# Nanobody design review: acyl carrier protein

Target, acyl carrier protein: MSDIADRVKNIVVEHLGVDADKVVEGASFIDDLGADSLDTVELVMAFEEEFGVEIPDDAAEKILTVKDAVSFLEESAS

Starting nanobody, numbered sequentially along the chain: QVQLQESGGGLVQAGGSLRLSCVASGRPVSKLLIVWFRQAPGKERKFVAAIVRGVTEYAESVKGRFTISRDNAKNTVHLQMNSLKPEDTAVYYCHSHSRYRKEEYWGKGTQVTVSS

Folding the sequences together gives this model.
Amino acid sequence: MSDIADRVKNIVVEHLGVDADKVVEGASFIDDLGADSLDTVELVMAFEEEFGVEIPDDAAEKILTVKDAVSFLEESAS
Amino acid sequence: QVQLQESGGGLVQAGGSLRLSCVASGRPVSKLLIVWFRQAPGKERKFVAAIVRGVTEYAESVKGRFTISRDNAKNTVHLQMNSLKPEDTAVYYCHSHSRYRKEEYWGKGTQVTVSS
Repeated sequence: MSDIADRVKNIVVEHLGVDADKVVEGASFIDDLGADSLDTVELVMAFEEEFGVEIPDDAAEKILTVKDAVSFLEESAS
Repeated sequence: QVQLQESGGGLVQAGGSLRLSCVASGRPVSKLLIVWFRQAPGKERKFVAAIVRGVTEYAESVKGRFTISRDNAKNTVHLQMNSLKPEDTAVYYCHSHSRYRKEEYWGKGTQVTVSS
């Protein structure tokens, strides 16, 4: 079980105010979950704080879906 | 604990310019979402501009006239206000929030008065 995936999902649900069942790995923050550009930056910053990592701007640009976030954080948390 | 302090307000004639500053303490401004709001007498506070990392947003009424910027070395956010109009008259507030930390901070505000 991925603890990272659960924590990412919880942050996304809290920040975007969406139903948890919509936060599937392929869900796009903007297209599927209703985020705007500020929301996506706030999400990245929340991930940085939750996981104690820094996400460079060029990596943040590639974090467009829940799966993108989980994949980056799993790779960075090692 | 974040603290925000605005400065740069004043009286200016229509068409003039002012530069507001918001000095942050307690955390690096590069880690904050900074938003300028303004409140005219008898009105609700209204969004003016925001900056977070490399993203800026503006209210439609100020686009092309106002520019928000960040100086990380001075831990300061600026709002450059050009082509000022009497309807820009308001108290301008610097604001930061974190949905993750469930925290919200406001400055005390700085008065901007634009005379015709």

All structures and outcomes here were computed predictions, not laboratory measurements.

## R101N

In the binder's CDR3, R101 lay against target E49 and formed a salt bridge with it. Versus the starting design, the R101N variant was predicted to be a far weaker binder. It could not be placed reliably on the target, possibly because neutral asparagine could not replace the charge pairing. The starting design remained the template, the best design so far.

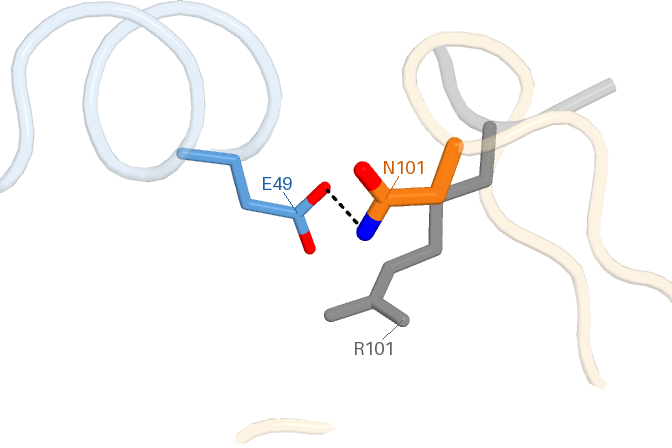
R101N beside target E49, with the old side chain gray, the new one orange and target residues blue. Throughout, dashed lines are the polar contacts of just the one model drawn; the text follows the consensus of the predictions, so the two can differ.

## L33I, G54R and V55L

L33 in CDR1 touched target E42. In CDR2, G54 had no stable partner, and V55 rested on target L38 and V41. The predicted outcome of L33I, G54R and V55L together was a gain in binding, and this variant became the template.

I33 still touched E42, R54 formed salt bridges with target D57 and D58, and L55 also reached target S37, although binder E57 lost its hydrogen bond to that serine. Added charge pairing and fuller packing may both have helped, but their shares could not be separated.

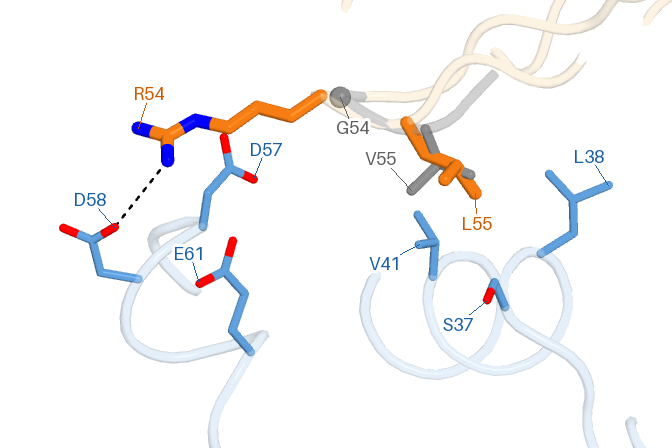
V55L and G54R with target S37, L38, V41, D57, D58 and E61.

## R53Q

R53 in CDR2 lay across target V41 and M45, formed salt bridges with E48 and D57, and hydrogen-bonded to the I55 backbone. There was reason to expect that R53Q made binding far weaker. No dependable binding pose emerged. Glutamine can donate hydrogen bonds, but probably lacked the reach and charge this site called for.

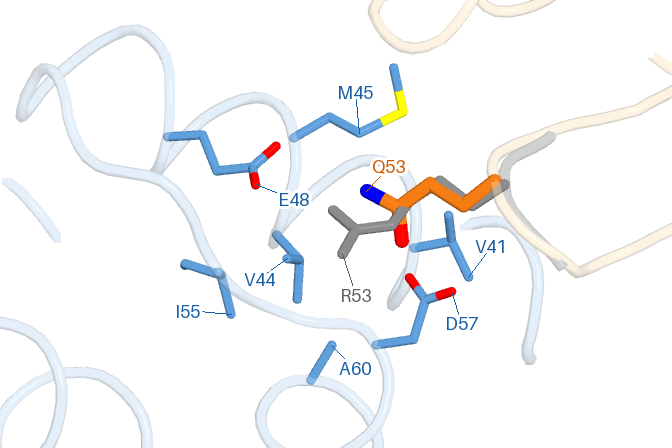
R53Q among target V41, M45, E48, I55 and D57.

## R101V

R101V put a small, branched hydrocarbon in place of the CDR3 arginine paired with target E49. In the prediction, the variant bound far worse than the template. V101 made no lasting contact, and binder R99 lost a hydrogen bond to the target's H15 backbone. Together with R101N, this suggested that E49 needed a long, positive partner.

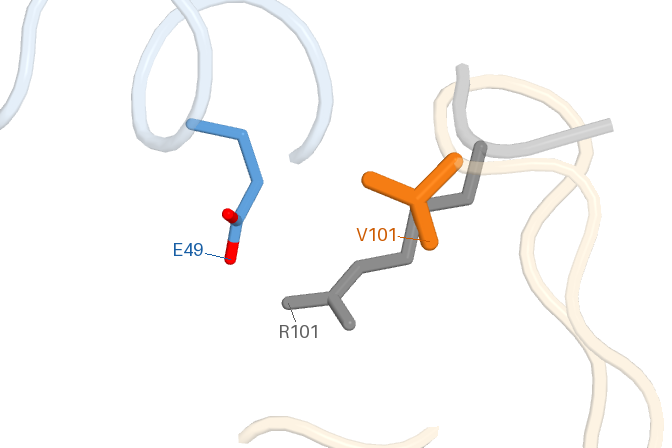
R101V beside target E49.

## Y100V

Y100 in CDR3 covered target A46, E49 and E50 and hydrogen-bonded to E50. Versus the template, Y100V was predicted to give a much weaker binder. Valine still touched A46 and E49 but no longer met E50, and binder R99 lost its salt bridge to target D39. The tyrosine may have both spanned this stretch of helix and steadied its own loop.

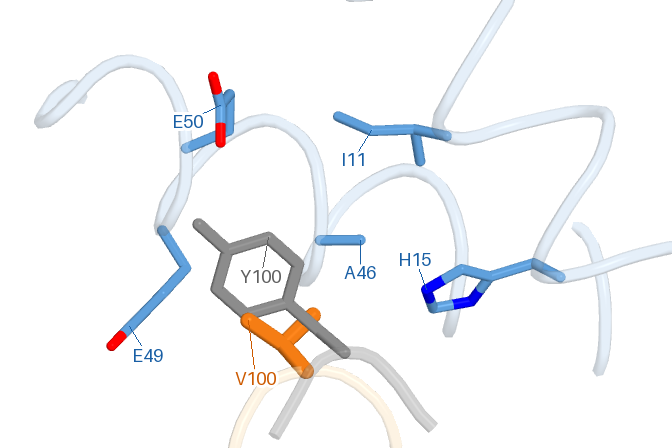
Y100V with target H15, A46, E49 and E50.

## L55V

L55V restored the original valine in CDR2, where leucine touched target S37, L38 and V41. The computed outcome was no real change in binding, and the template kept L55. Valine held S37 and V41 but gave up L38, which binder A50 now contacted, perhaps offsetting the loss.

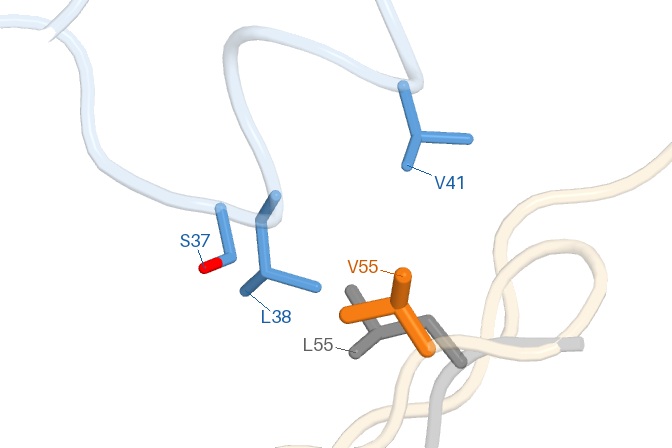
L55V against target S37, L38 and V41.

## H97Y

H97 in CDR3 leaned on target E42 and hydrogen-bonded to it. There was reason to expect stronger binding from H97Y, which was carried forward. Tyrosine made the same kinds of contact, so these alone did not explain the gain. Its larger ring and hydroxyl may have met the glutamate with better geometry.

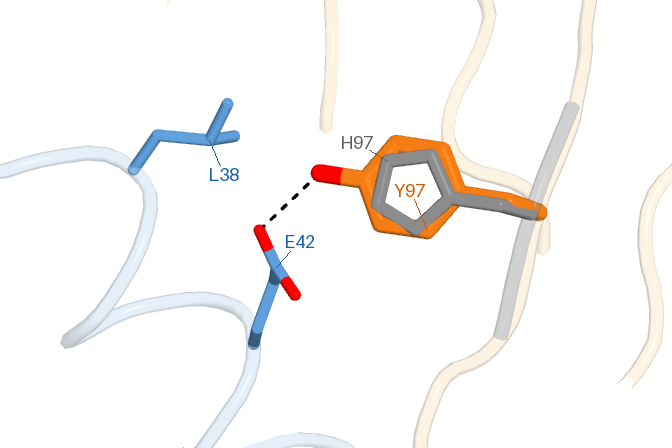
H97Y near target L38 and E42.

## K31L, L32A and Y97R

In CDR1, K31 formed a salt bridge with target E54 and L32 grazed M45, while Y97 in CDR3 hydrogen-bonded to target E42. As modelled, the variant with K31L, L32A and Y97R bound far worse than the template. Its position on the target was uncertain. Losing the lysine's charge, the leucine's bulk or the aromatic ring could each have contributed.

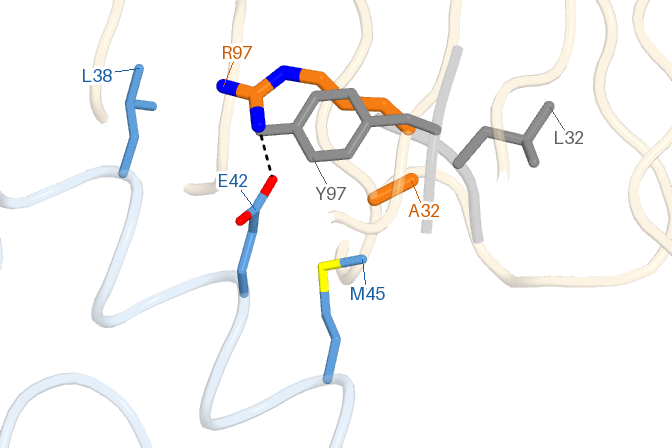
Y97R and L32A with target L38, E42 and M45.

## L55M, Y97N and Y100F

Binder L55 covered target S37, L38 and V41, while Y97 and Y100 hydrogen-bonded to target E42 and E50, respectively. Versus the template, the combination of L55M, Y97N and Y100F was predicted to be much weaker. No reliable complex was available to inspect. Shortening residue 97 and removing the hydroxyl at 100 were plausible causes, but no substitution was isolated.

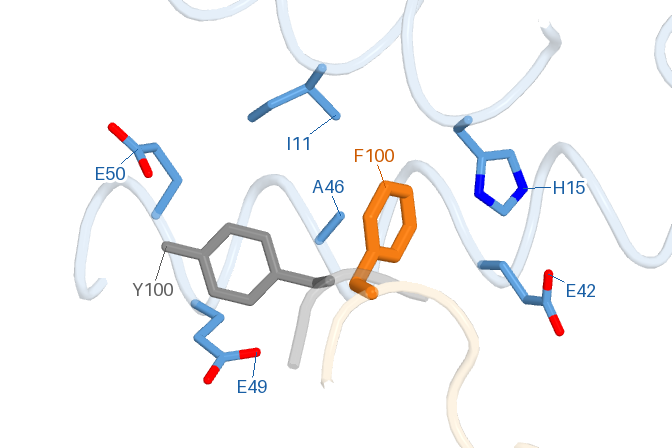
Y100F with target E42, A46, E49 and E50.

## R99F

R99 in CDR3 formed salt bridges with target D39 and E42, touched H15 and hydrogen-bonded to its backbone. The predicted outcome of R99F was a loss of binding relative to the template. Phenylalanine retained only the packing against H15, suggesting that bulk could not stand in for arginine's polar interactions.

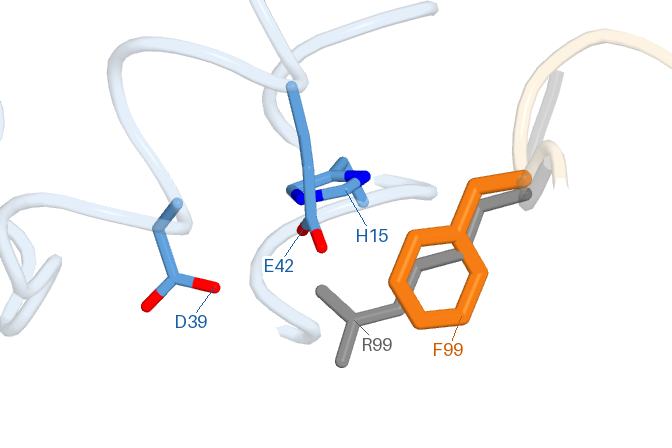
R99F with target H15, D39 and E42.

## P28D

P28 in CDR1 had no consistent contact with the target. P28D was expected to make binding neither stronger nor weaker, and the template kept proline. Aspartate found no partner either, and probably sat too far from the acidic surface for its charge to matter.

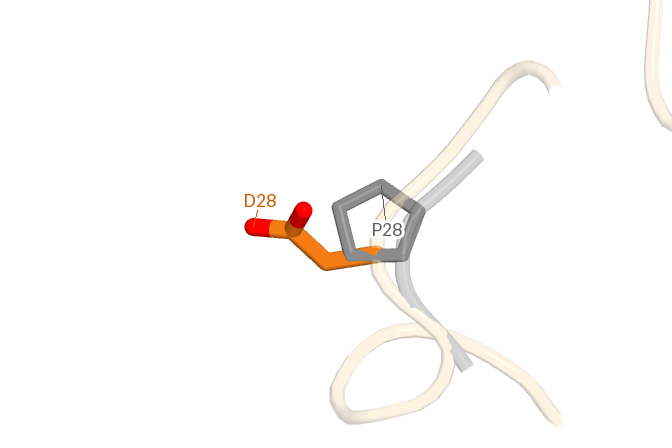
P28D, with no target residue close enough to draw.

## Y100I

Y100I placed isoleucine where the CDR3 tyrosine lay along target A46, E49 and E50. The variant was computed to bind far worse than the template. Like valine, isoleucine kept A46 and E49 but lost E50, and binder R101 also stopped packing against E49. A branched aliphatic group apparently could not replace the long, hydrogen-bonding aromatic side chain.

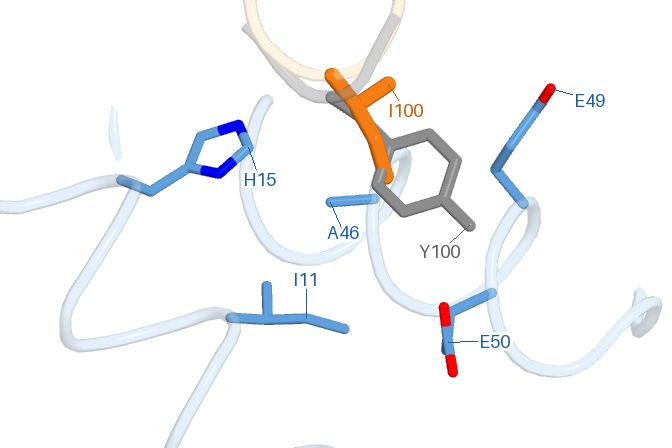
Y100I with target H15, A46, E49 and E50.

## A50L

A50 in CDR2 made no persistent target contact in the template. The A50L variant was predicted to be the stronger binder and became the new template. Leucine reached target L38, probably burying hydrophobic surface that alanine was too short to cover consistently.

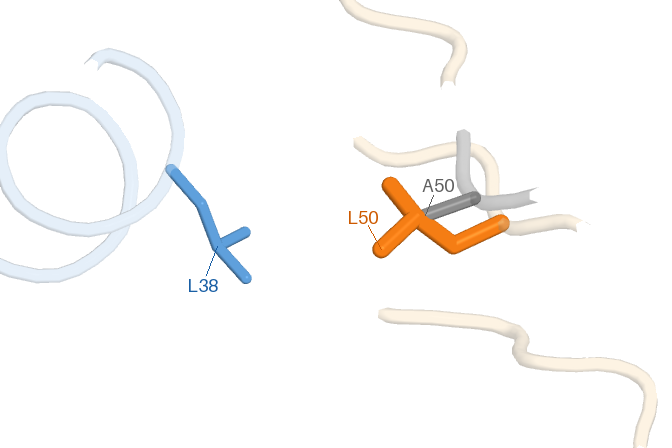
A50L beside target L38.

## R53G

R53G removed the CDR2 side chain that engaged target V41, M45, E48, D57 and the I55 backbone. The modelled outcome was a loss of binding against the template. Glycine only brushed D57, while binder R27 gained a salt bridge to target E49. That pairing may have softened the loss, which was milder than with R53Q, though the templates differed.

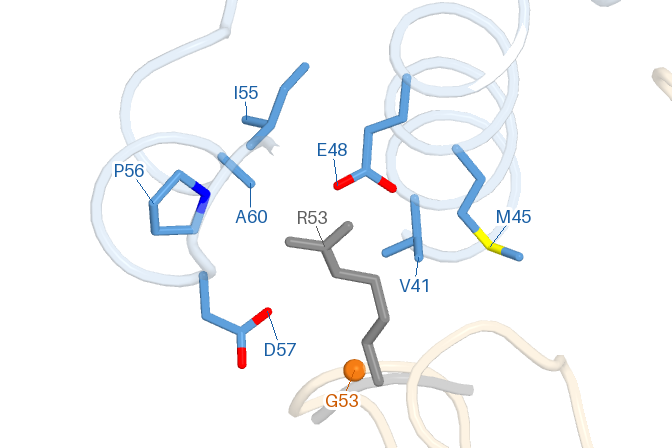
R53G among target V41, M45, E48, I55 and D57.

## R53I

R53I put a hydrophobic residue in place of the same arginine, with its mixed nonpolar and acidic partners. There was reason to expect far weaker binding than the template's. Isoleucine touched target V41 and D57 but lost M45, the salt bridges and the backbone hydrogen bond. Packing alone seemed insufficient, and a nonpolar group against aspartate may have added a penalty.

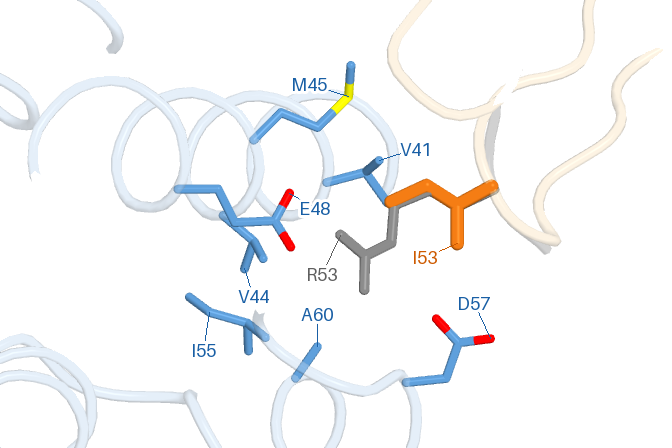
R53I among target V41, M45, E48, I55 and D57.

## L50A, R54G and L55V

L50A, R54G and L55V returned CDR2 to its starting sequence. In the template, L50 touched target L38, R54 paired with target D57, D58 and E61, and L55 covered target S37, L38 and V41. In the prediction, the variant bound far worse.

A50 and G54 had no steady partners, and V55 lost S37. Binder E57 gained contact with L38, but binder R99 lost its hydrogen bond to the target's H15 backbone. The replaced residues appeared to matter as a group, probably through both packing and charge.

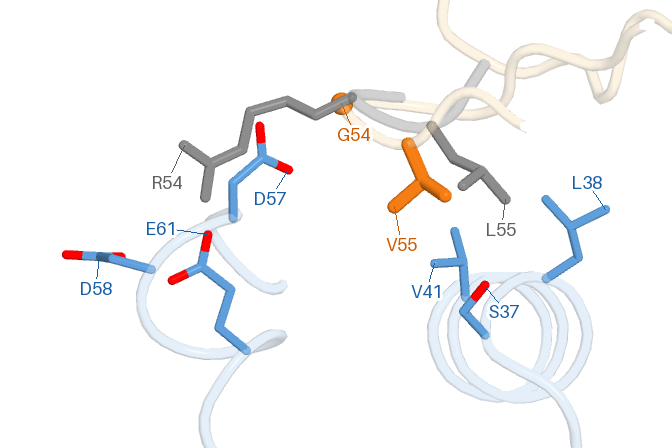
L55V and R54G with target S37, L38, V41, D57, D58 and E61.

## L55V with L50 present

L55V alone again shortened the CDR2 leucine over target S37, L38 and V41, now in a template carrying L50 and Y97. This variant was predicted to be the weaker binder. Valine only skimmed V41, although binder R27 gained a salt bridge to target E49. Since the same substitution had been neutral earlier, its effect seemed to depend on context; perhaps L50 kept valine from settling against the helix.

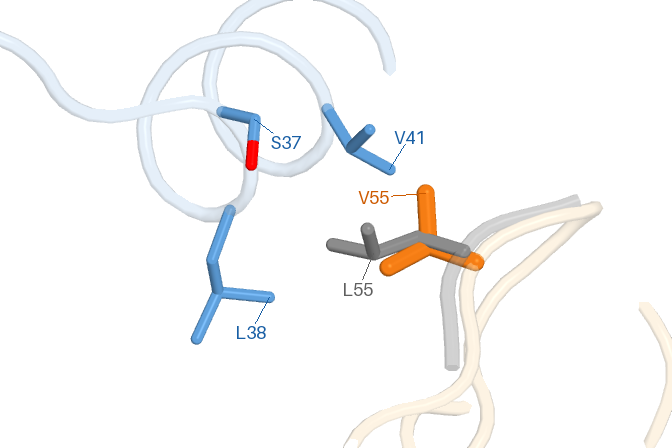
L55V with target S37, L38 and V41.

## V52L

V52 in CDR2 sat against target V41 and M45. The computed outcome of V52L was essentially unchanged binding, so the template kept valine. Leucine preserved those contacts and also reached target E42. There was apparently room for it, but little to gain from bringing hydrocarbon up to a glutamate.

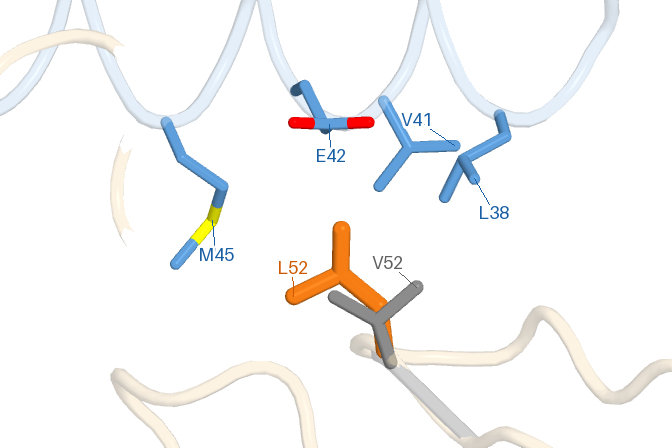
V52L with target L38, V41, E42 and M45.

## E57R

Binder E57 in CDR2 made only glancing contact with target S37 and L38. The charge reversal E57R was expected to leave binding about level with the template's and was not carried forward. Arginine formed a salt bridge with target D36 and a hydrogen bond to S37, but binder L55 lost its packing against S37 and V41. These effects may have cancelled.

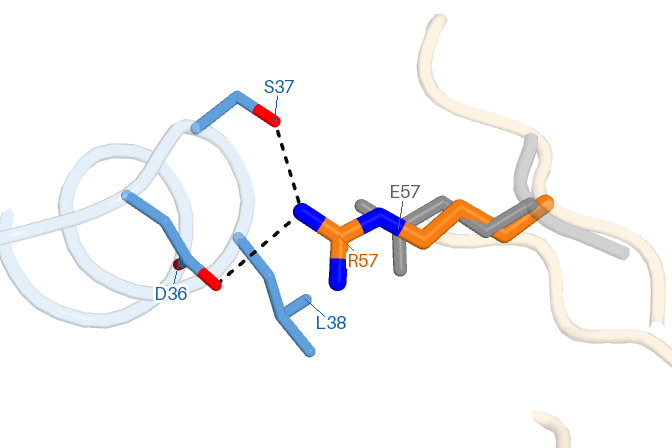
E57R with target D36, S37 and L38.

## Final design: L33I, A50L, G54R, V55L and H97Y

The best design overall had a confidently modelled interface and was predicted to bind far better than the starting nanobody.

Final sequence: QVQLQESGGGLVQAGGSLRLSCVASGRPVSKLIIVWFRQAPGKERKFVALIVRRLTEYAESVKGRFTISRDNAKNTVHLQMNSLKPEDTAVYYCHSYSRYRKEEYWGKGTQVTVSS

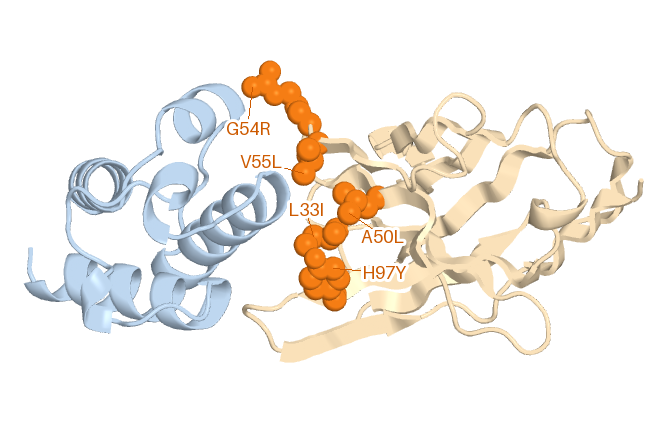
The final complex, with the target pale blue, the binder pale orange and side chains that differ from the start as orange spheres.

## What the predictions favored

The predictions favored long, positive side chains facing the target's acidic helices. The clearest cases were binder R53 against target E48 and D57, R99 against D39 and E42, and R101 against E49. Binder R54, K31 and K102 added salt bridges, to the target's D57/D58/E61 patch, E54 and E14 respectively, but none was tested alone.

Tyrosine was preferred at binder positions 97 and 100, where it combined packing with hydrogen bonds to target E42 and E50. The target's hydrophobic strip of L38, V41 and M45 suited aliphatic binder residues: leucine at 50 and 55, and valine or leucine at 52, with I33 alongside.

The predictions argued against uncharged replacements at 53, 99 and 101, branched aliphatic residues at 100, and shortening L55 to valine once L50 and Y97 were present. An extra salt bridge at the edge of the site brought no predicted benefit when it came at the cost of existing packing.